The target is the Thoeris protein ThsB, a TIR-like domain-containing protein.

Target sequence: MPTRKRLFVSFDYDNDETLKTFLIGQSKHDDTPFDVADASVKEHLTGDWQGKVRERIRRADVVCVLCGTRTHTANGVSIEYSIAKQLGKPLFLLKGYRDADCTRPKGAESEKMYNWTWENLKTLIHGGR

Starting binder: NNRKLNKKEIKKVAILTMGSWSREHGGEGPSQKMIAKVLDELERRGIVYEKDIQRKATKVLDQ

All structures and binding effects described here are computed predictions, and none was measured.

The first variant changed P to K at position 30 of the binder. This loop proline lay against the target's F22 and W116 and formed a backbone hydrogen bond with its R98. The change appeared to impair predicted binding severely, so the starting design remained the reference, the best design so far. No reliable bound arrangement emerged. A flexible, charged lysine is probably a poor substitute for a compact ring between aromatic side chains.

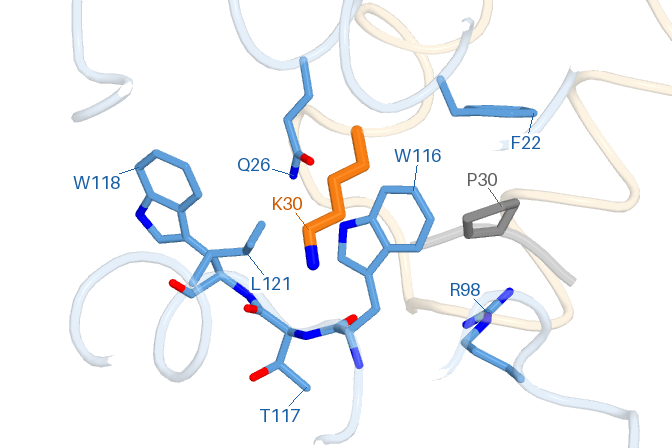
P to K at position 30, overlaid on the reference pose near the target's F22, R98 and W116, with the old side chain gray, the new one orange and target residues blue. These views use one predicted model apiece and draw its polar contacts as dashes; the text follows the consensus of the predictions, so the two can differ.

Next came P to Q at position 30, replacing the same proline beside the target's F22 and W116. The predicted verdict was much worse binding, again without a trustworthy pose. Since glutamine is neutral, charge alone cannot explain both results. Proline likely supplied both a nonpolar surface and a backbone held in shape.

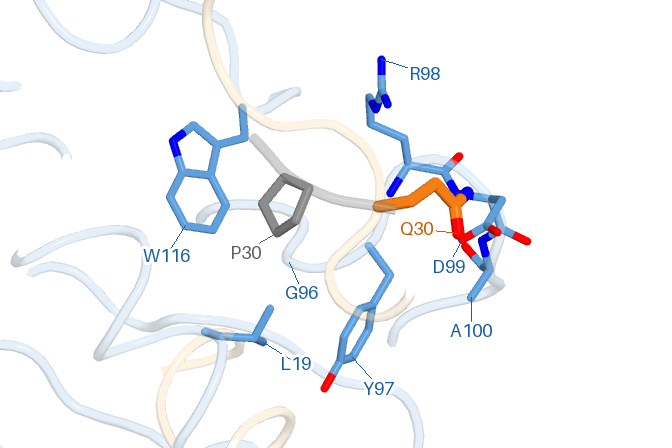
P to Q at position 30, overlaid on the reference pose near the target's L19, R98 and W116.

One variant combined W to Y at position 21 with Q to E at position 54. W21, in the first helix, had no consistent contact with the target, while Q54, in the third, hydrogen-bonded to the target's T18. Edited this way, the binder was expected to bind about as strongly, and the reference stood. Y21 only grazed the target's F22 and E54 made no lasting contact, which suggests the bond to T18 was dispensable.

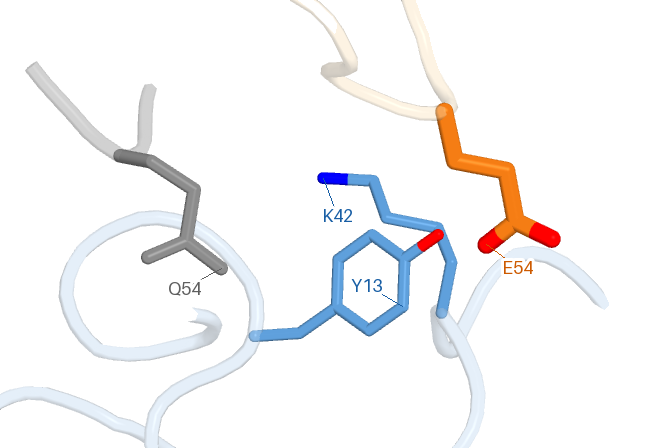
Q to E at position 54, with the old binder overlaid on the new pose and the target's Y13 and K42 drawn.

Consider next G to L at position 27 together with I to Y at position 35. The loop residue G27 had a backbone hydrogen bond to the target's Q26, and I35, in the second helix, rested on the target's T18, F22 and Y97. The pair improved modelled binding and became the reference. L27 had no regular partner, while Y35 kept the isoleucine's neighbors. The binder also repositioned: its I15 gained the target's T18 and F22, its L16 gained T21, and its K11 lost a salt bridge to E17. Tyrosine may suit this aromatic patch, but neither change could be credited alone.

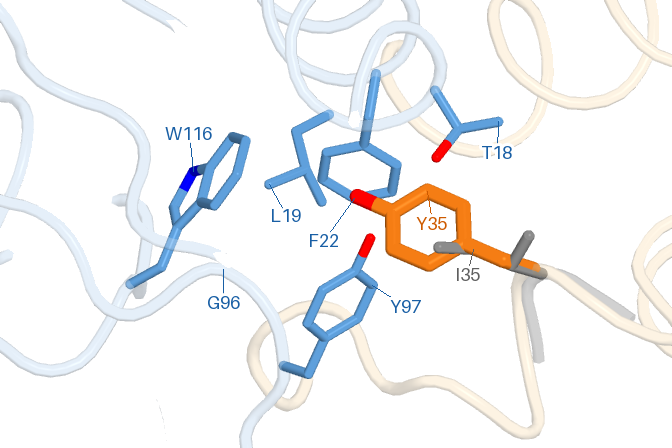
I to Y at position 35, with the target's T18, F22 and Y97.

L to N at position 16 replaced a first-helix leucine that leaned on the target's T21 and I24. This was predicted to leave the binder far inferior to the reference. N16 did not engage the target, and the binder moved, losing the hydrogen bond from its S20 to the target's H29. A short, polar amide presumably could not cover the nonpolar surface as leucine had.

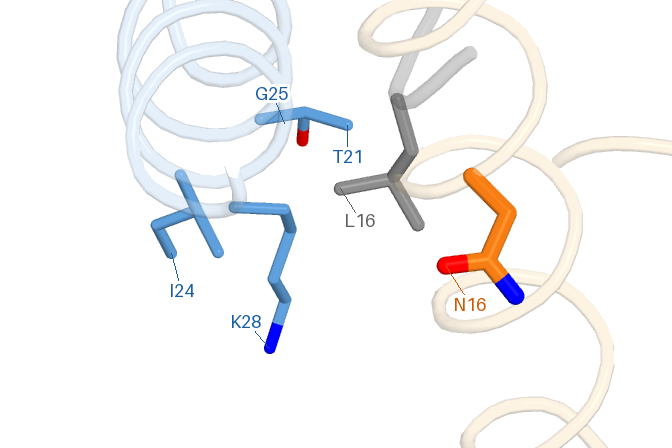
L to N at position 16, with the target's T21 and I24.

G to F at position 29 altered a loop glycine whose backbone hydrogen-bonded to the target's R98. It appeared to weaken predicted binding greatly. The new ring touched the target from K95 through R98 and at W116, but the binder was displaced, and its E28 and P30 lost their salt bridge and backbone bond to R98. Making room for the ring probably cost more than the added surface returned.

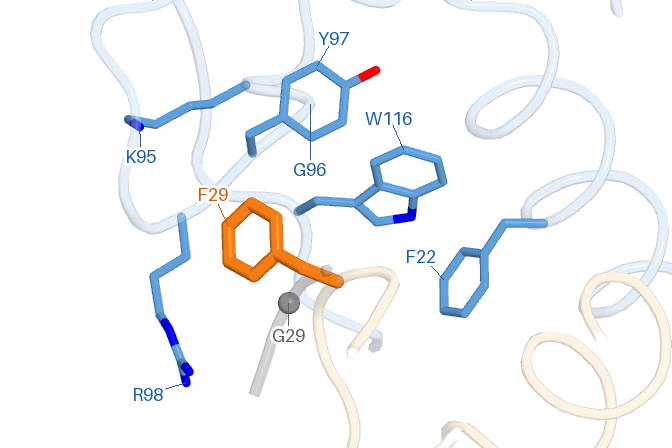
G to F at position 29, with the target's K95 through R98 and W116.

Next door, E to W at position 28 removed the glutamate that lay along the target's R98 and formed a salt bridge with it. The computed verdict was weaker binding. Tryptophan spread over the target's K95, Y97, R98 and N115 through T117, while the binder shifted and its R23 and E24 left the target's Q26 and H29. Here too, bulk in the loop seemed a poor trade for specific polar pairing.

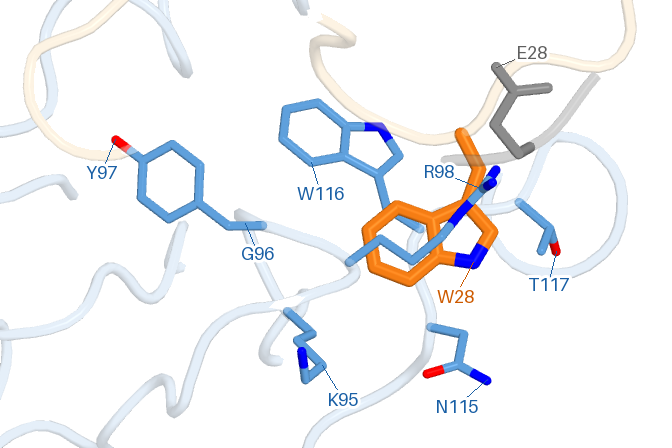
E to W at position 28, with the target's K95, Y97, R98 and N115 through T117.

Another variant paired L to G at position 27 with A to D at position 36. Neither the loop leucine nor the second-helix alanine had a persistent target contact. With both changes, the binder was expected to bind far less strongly, and no dependable pose was found. Aspartate is less comfortable within a helix than alanine and may have unsettled the fold, but this variant could not separate the two effects.

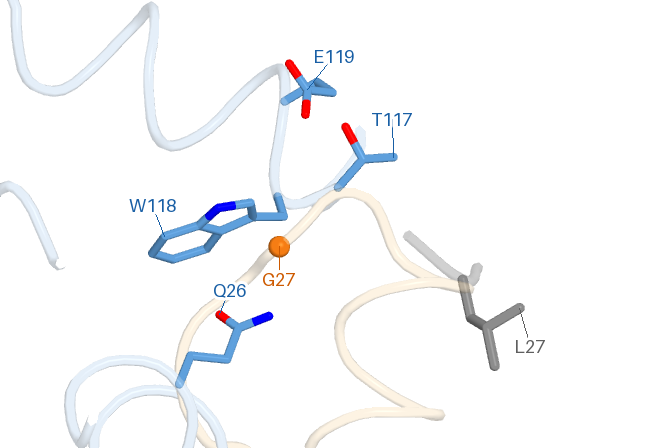
L to G at position 27, overlaid on the reference pose near the target's Q26 and W118.

Take Y to M at position 35, where the tyrosine met the target's T18, F22 and Y97. This worsened modelled binding. Methionine kept T18 and F22 but not Y97, and the binder settled differently, with its L16 leaving the target's T21 and its K11 approaching the similarly charged K20 of the target. A broad, rigid ring may have seated the binder better than a flexible chain.

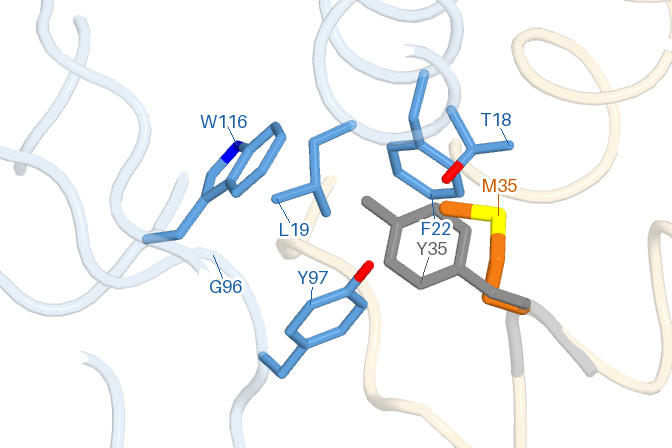
Y to M at position 35, with the target's T18, F22 and Y97.

L to E at position 16 came with E to D at position 28. The leucine had covered the target's T21 and I24, and the glutamate had paired with its R98. In predicted binding, this variant fell far below the reference, with no convincing placement on the target. A charge on the nonpolar patch could be enough, given the asparagine result at position 16, though the shorter aspartate may also have contributed.

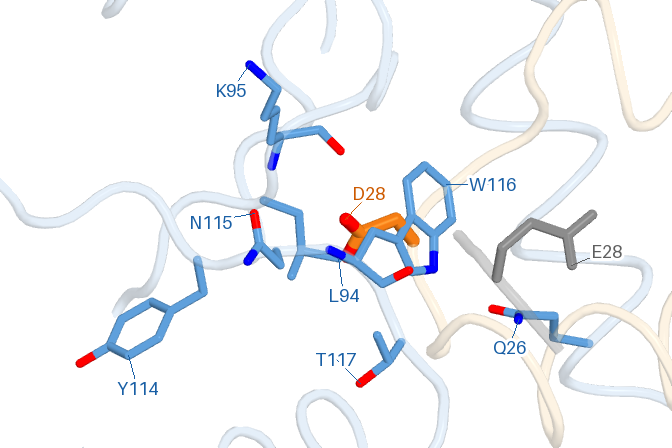
E to D at position 28, overlaid on the reference pose near the target's K95, W116 and T117.

M to R at position 34 replaced a second-helix methionine that touched the target's F22. The change appeared to improve predicted binding, and it was carried forward in the new reference. R34 sat near the target's R98, a meeting of positive charges that would normally be unfavorable. The binder's S31 gained a hydrogen bond to the target's D99, while its S20 lost the one to H29. The D99 bond may have helped, but the contacts do not clearly explain the gain.

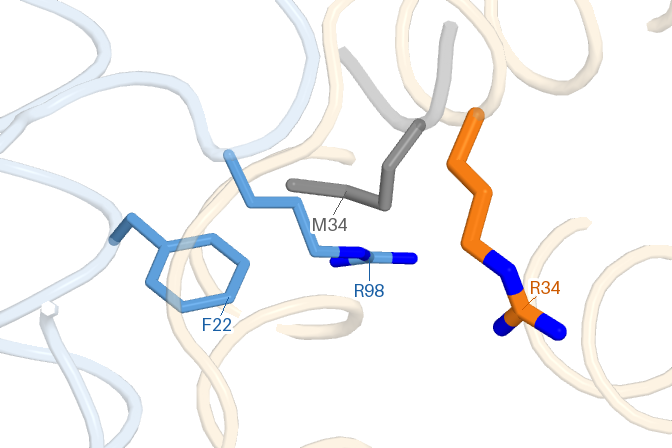
M to R at position 34, with the target's F22 and R98.

I to Y at position 15 enlarged a first-helix residue lying across the target's T18, T21 and F22. The predicted verdict was steady binding, and the isoleucine stayed. Tyrosine reached the same target residues, while the binder's Y35 lost touch with the target's Y97. The site apparently had room for a ring without rewarding it.

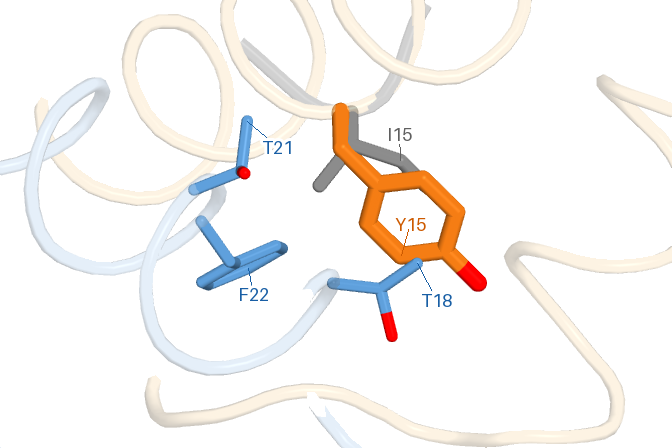
I to Y at position 15, with the target's T18, T21 and F22.

With Y to R at position 35, the binder gave up the ring that sat against the target's T18, F22 and Y97. It was then expected to bind much less strongly. Arginine held no lasting contact, and the salt bridge from the binder's E28 to the target's R98 disappeared too. This largely nonpolar patch seemed to tolerate a charge even less than it had methionine.

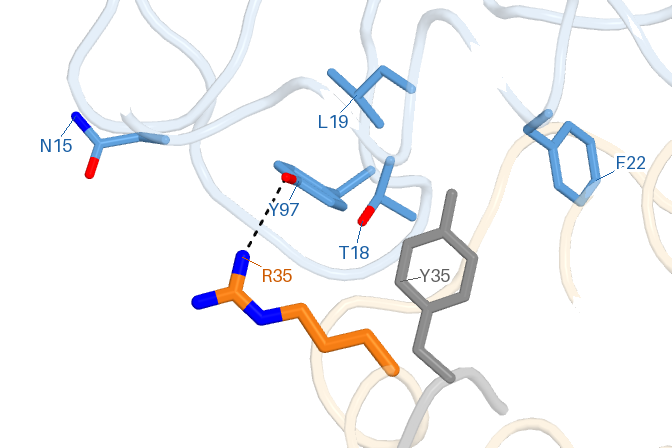
Y to R at position 35, with the target's T18, F22 and Y97.

Now consider I to A at position 15, trimming the side chain that spanned the target's T18, T21 and F22. This improved modelled binding and was kept in the reference. Alanine retained only T21. The binder's R23 also lost hydrogen bonds to the target's Q26 and T32, and its Y35 lost F22. These losses do not account for an improvement, although alanine's strong preference for helices might.

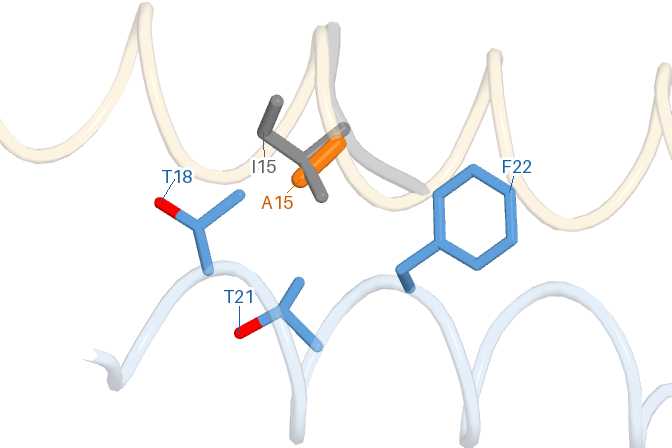
I to A at position 15, with the target's T18, T21 and F22.

Q to N at position 32 shortened a second-helix residue that rested against the target's Y97 and hydrogen-bonded through its backbone to D99. The variant was predicted to be far inferior to the reference. Asparagine kept both interactions, so the contacts leave the drop unexplained. Its lower helix propensity is one possible cause.

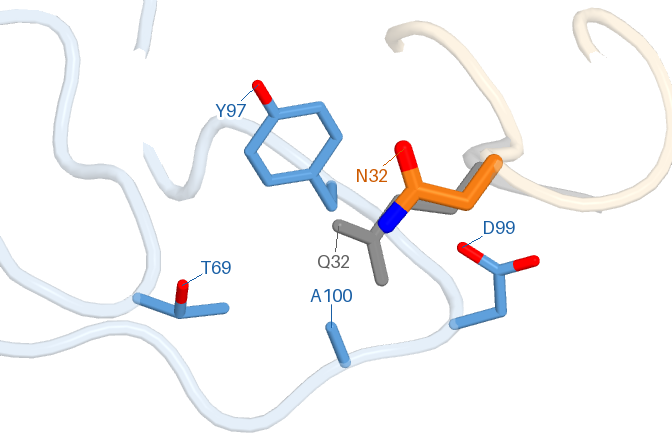
Q to N at position 32, with the target's Y97 and D99.

R to V at position 23 replaced a first-helix arginine that lay against the target's Q26, H29 and W118 and formed a salt bridge with D31. It appeared to have little effect on predicted binding and was not adopted. Valine kept the same neighbors apart from D31, while the binder's E28 and P30 lost contacts with the target's Q26 and G96. Covering this spot may have mattered more than pairing charges.

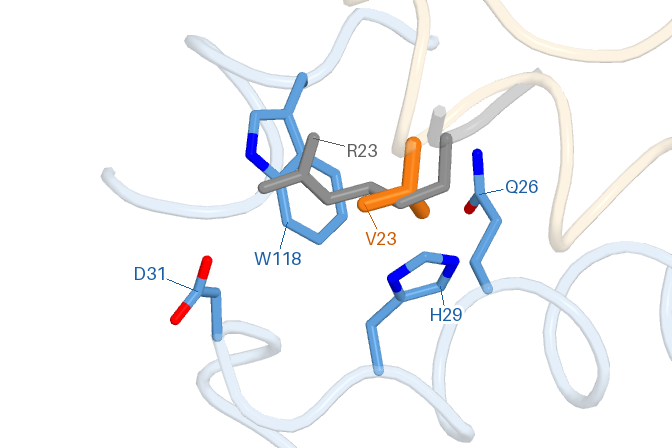
R to V at position 23, with the target's Q26, H29, D31 and W118.

A to G at position 15 removed the methyl group that touched the target's T21. The computed verdict was weaker binding. Glycine only brushed the target's T18, T21 and F22, although the binder's R23 regained its hydrogen bonds to Q26 and T32. Alanine had outdone both larger and smaller residues here, plausibly because it favors the helix while still offering a little nonpolar contact.

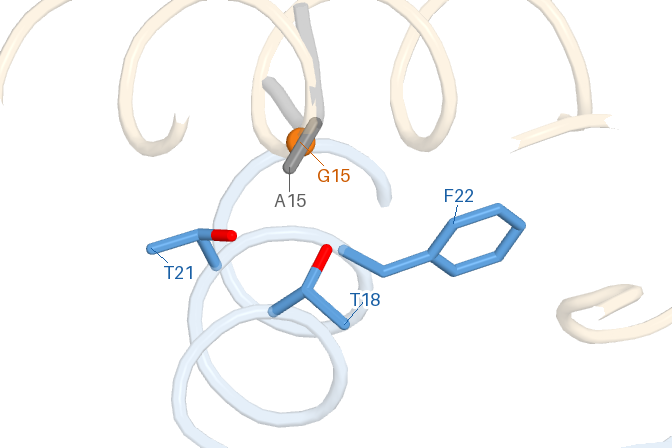
A to G at position 15, with the target's T18, T21 and F22.

S to A at position 31 took the hydroxyl from a loop serine that touched the target's R98 and hydrogen-bonded to D99. So edited, the binder was expected to bind far more weakly. A31 no longer engaged the target, and the binder's E28 and G29 lost backbone hydrogen bonds to the target's Q26 and R98. The hydroxyl probably helped hold the whole loop in position.

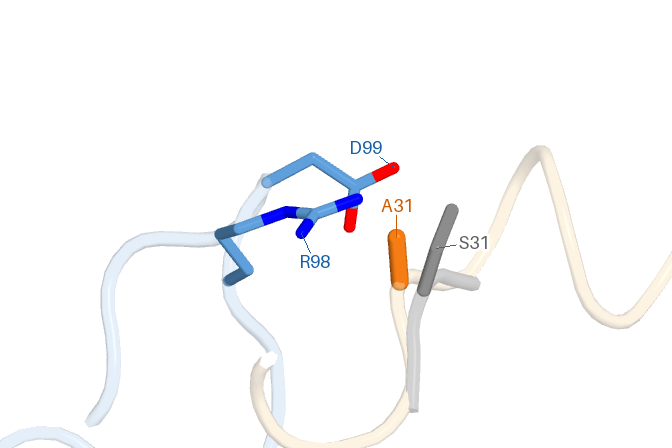
S to A at position 31, with the target's R98 and D99.

Then take L to G at position 27 on its own, where the leucine only skimmed the target's Q26 and W118. This improved modelled binding and gave a new reference. G27 formed a backbone-to-backbone hydrogen bond with W118, and the binder's R23 recovered its bonds to the target's Q26 and T32, though its E28 lost one to Q26. Glycine's flexibility likely let the loop meet the target's backbone. In hindsight, this points to tyrosine 35 as the helpful partner and aspartate 36 as the harmful one in the earlier pairs, although the surrounding sequence differed.

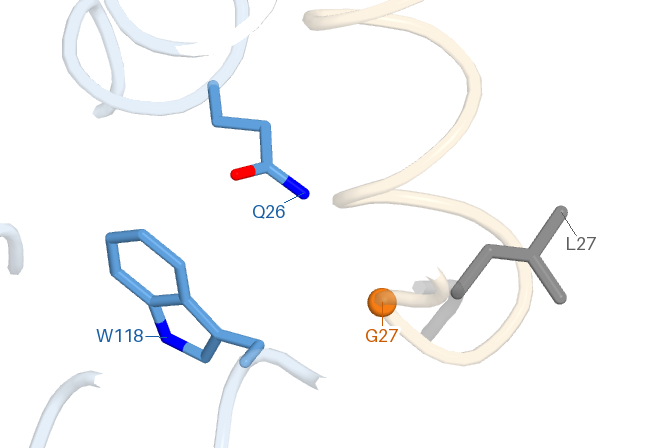
L to G at position 27, with the target's Q26 and W118.

That variant was the best overall, with a confidently modelled interface and far better predicted binding than the start. It carried I to A at position 15, M to R at position 34 and I to Y at position 35, with position 27 back at glycine.

Final binder: NNRKLNKKEIKKVAALTMGSWSREHGGEGPSQKRYAKVLDELERRGIVYEKDIQRKATKVLDQ

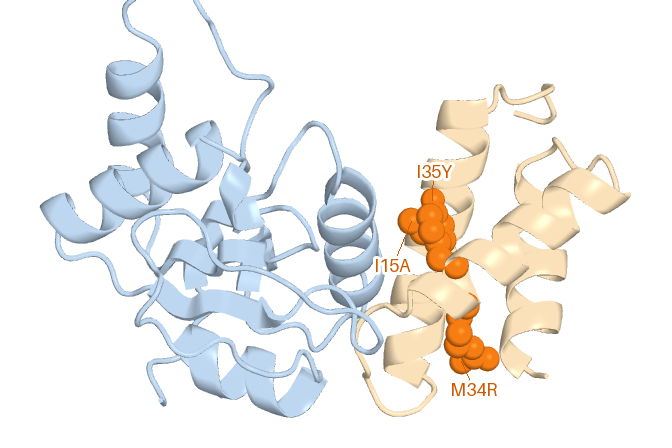
The whole final complex, with the target pale blue, the binder pale orange and side chains that differ from the start as orange spheres.

For this target, the predictions favor a binder loop fitted closely against R98, D99, W116 and W118. That means glycines at binder positions 27 and 29 for backbone hydrogen bonds, glutamate at 28 to pair with R98, proline at 30 against F22 and W116, and serine at 31 to bond with D99. Bulky residues at 27 through 29, long polar replacements for the proline and loss of the serine hydroxyl were all disfavored, even when they added contact.

Along the target's helix, the predictions favor alanine at binder position 15 beside T21, a nonpolar leucine at 16 over T21 and I24, and tyrosine at 35 by T18. Polar or charged residues at 16 are best avoided, as are methionine and arginine at 35 and glycine at 15. Glutamine was preferred to asparagine at 32, and arginine to methionine at 34, for reasons the contacts left unclear. Position 23 was more forgiving, with predicted binding holding up even without its salt bridge.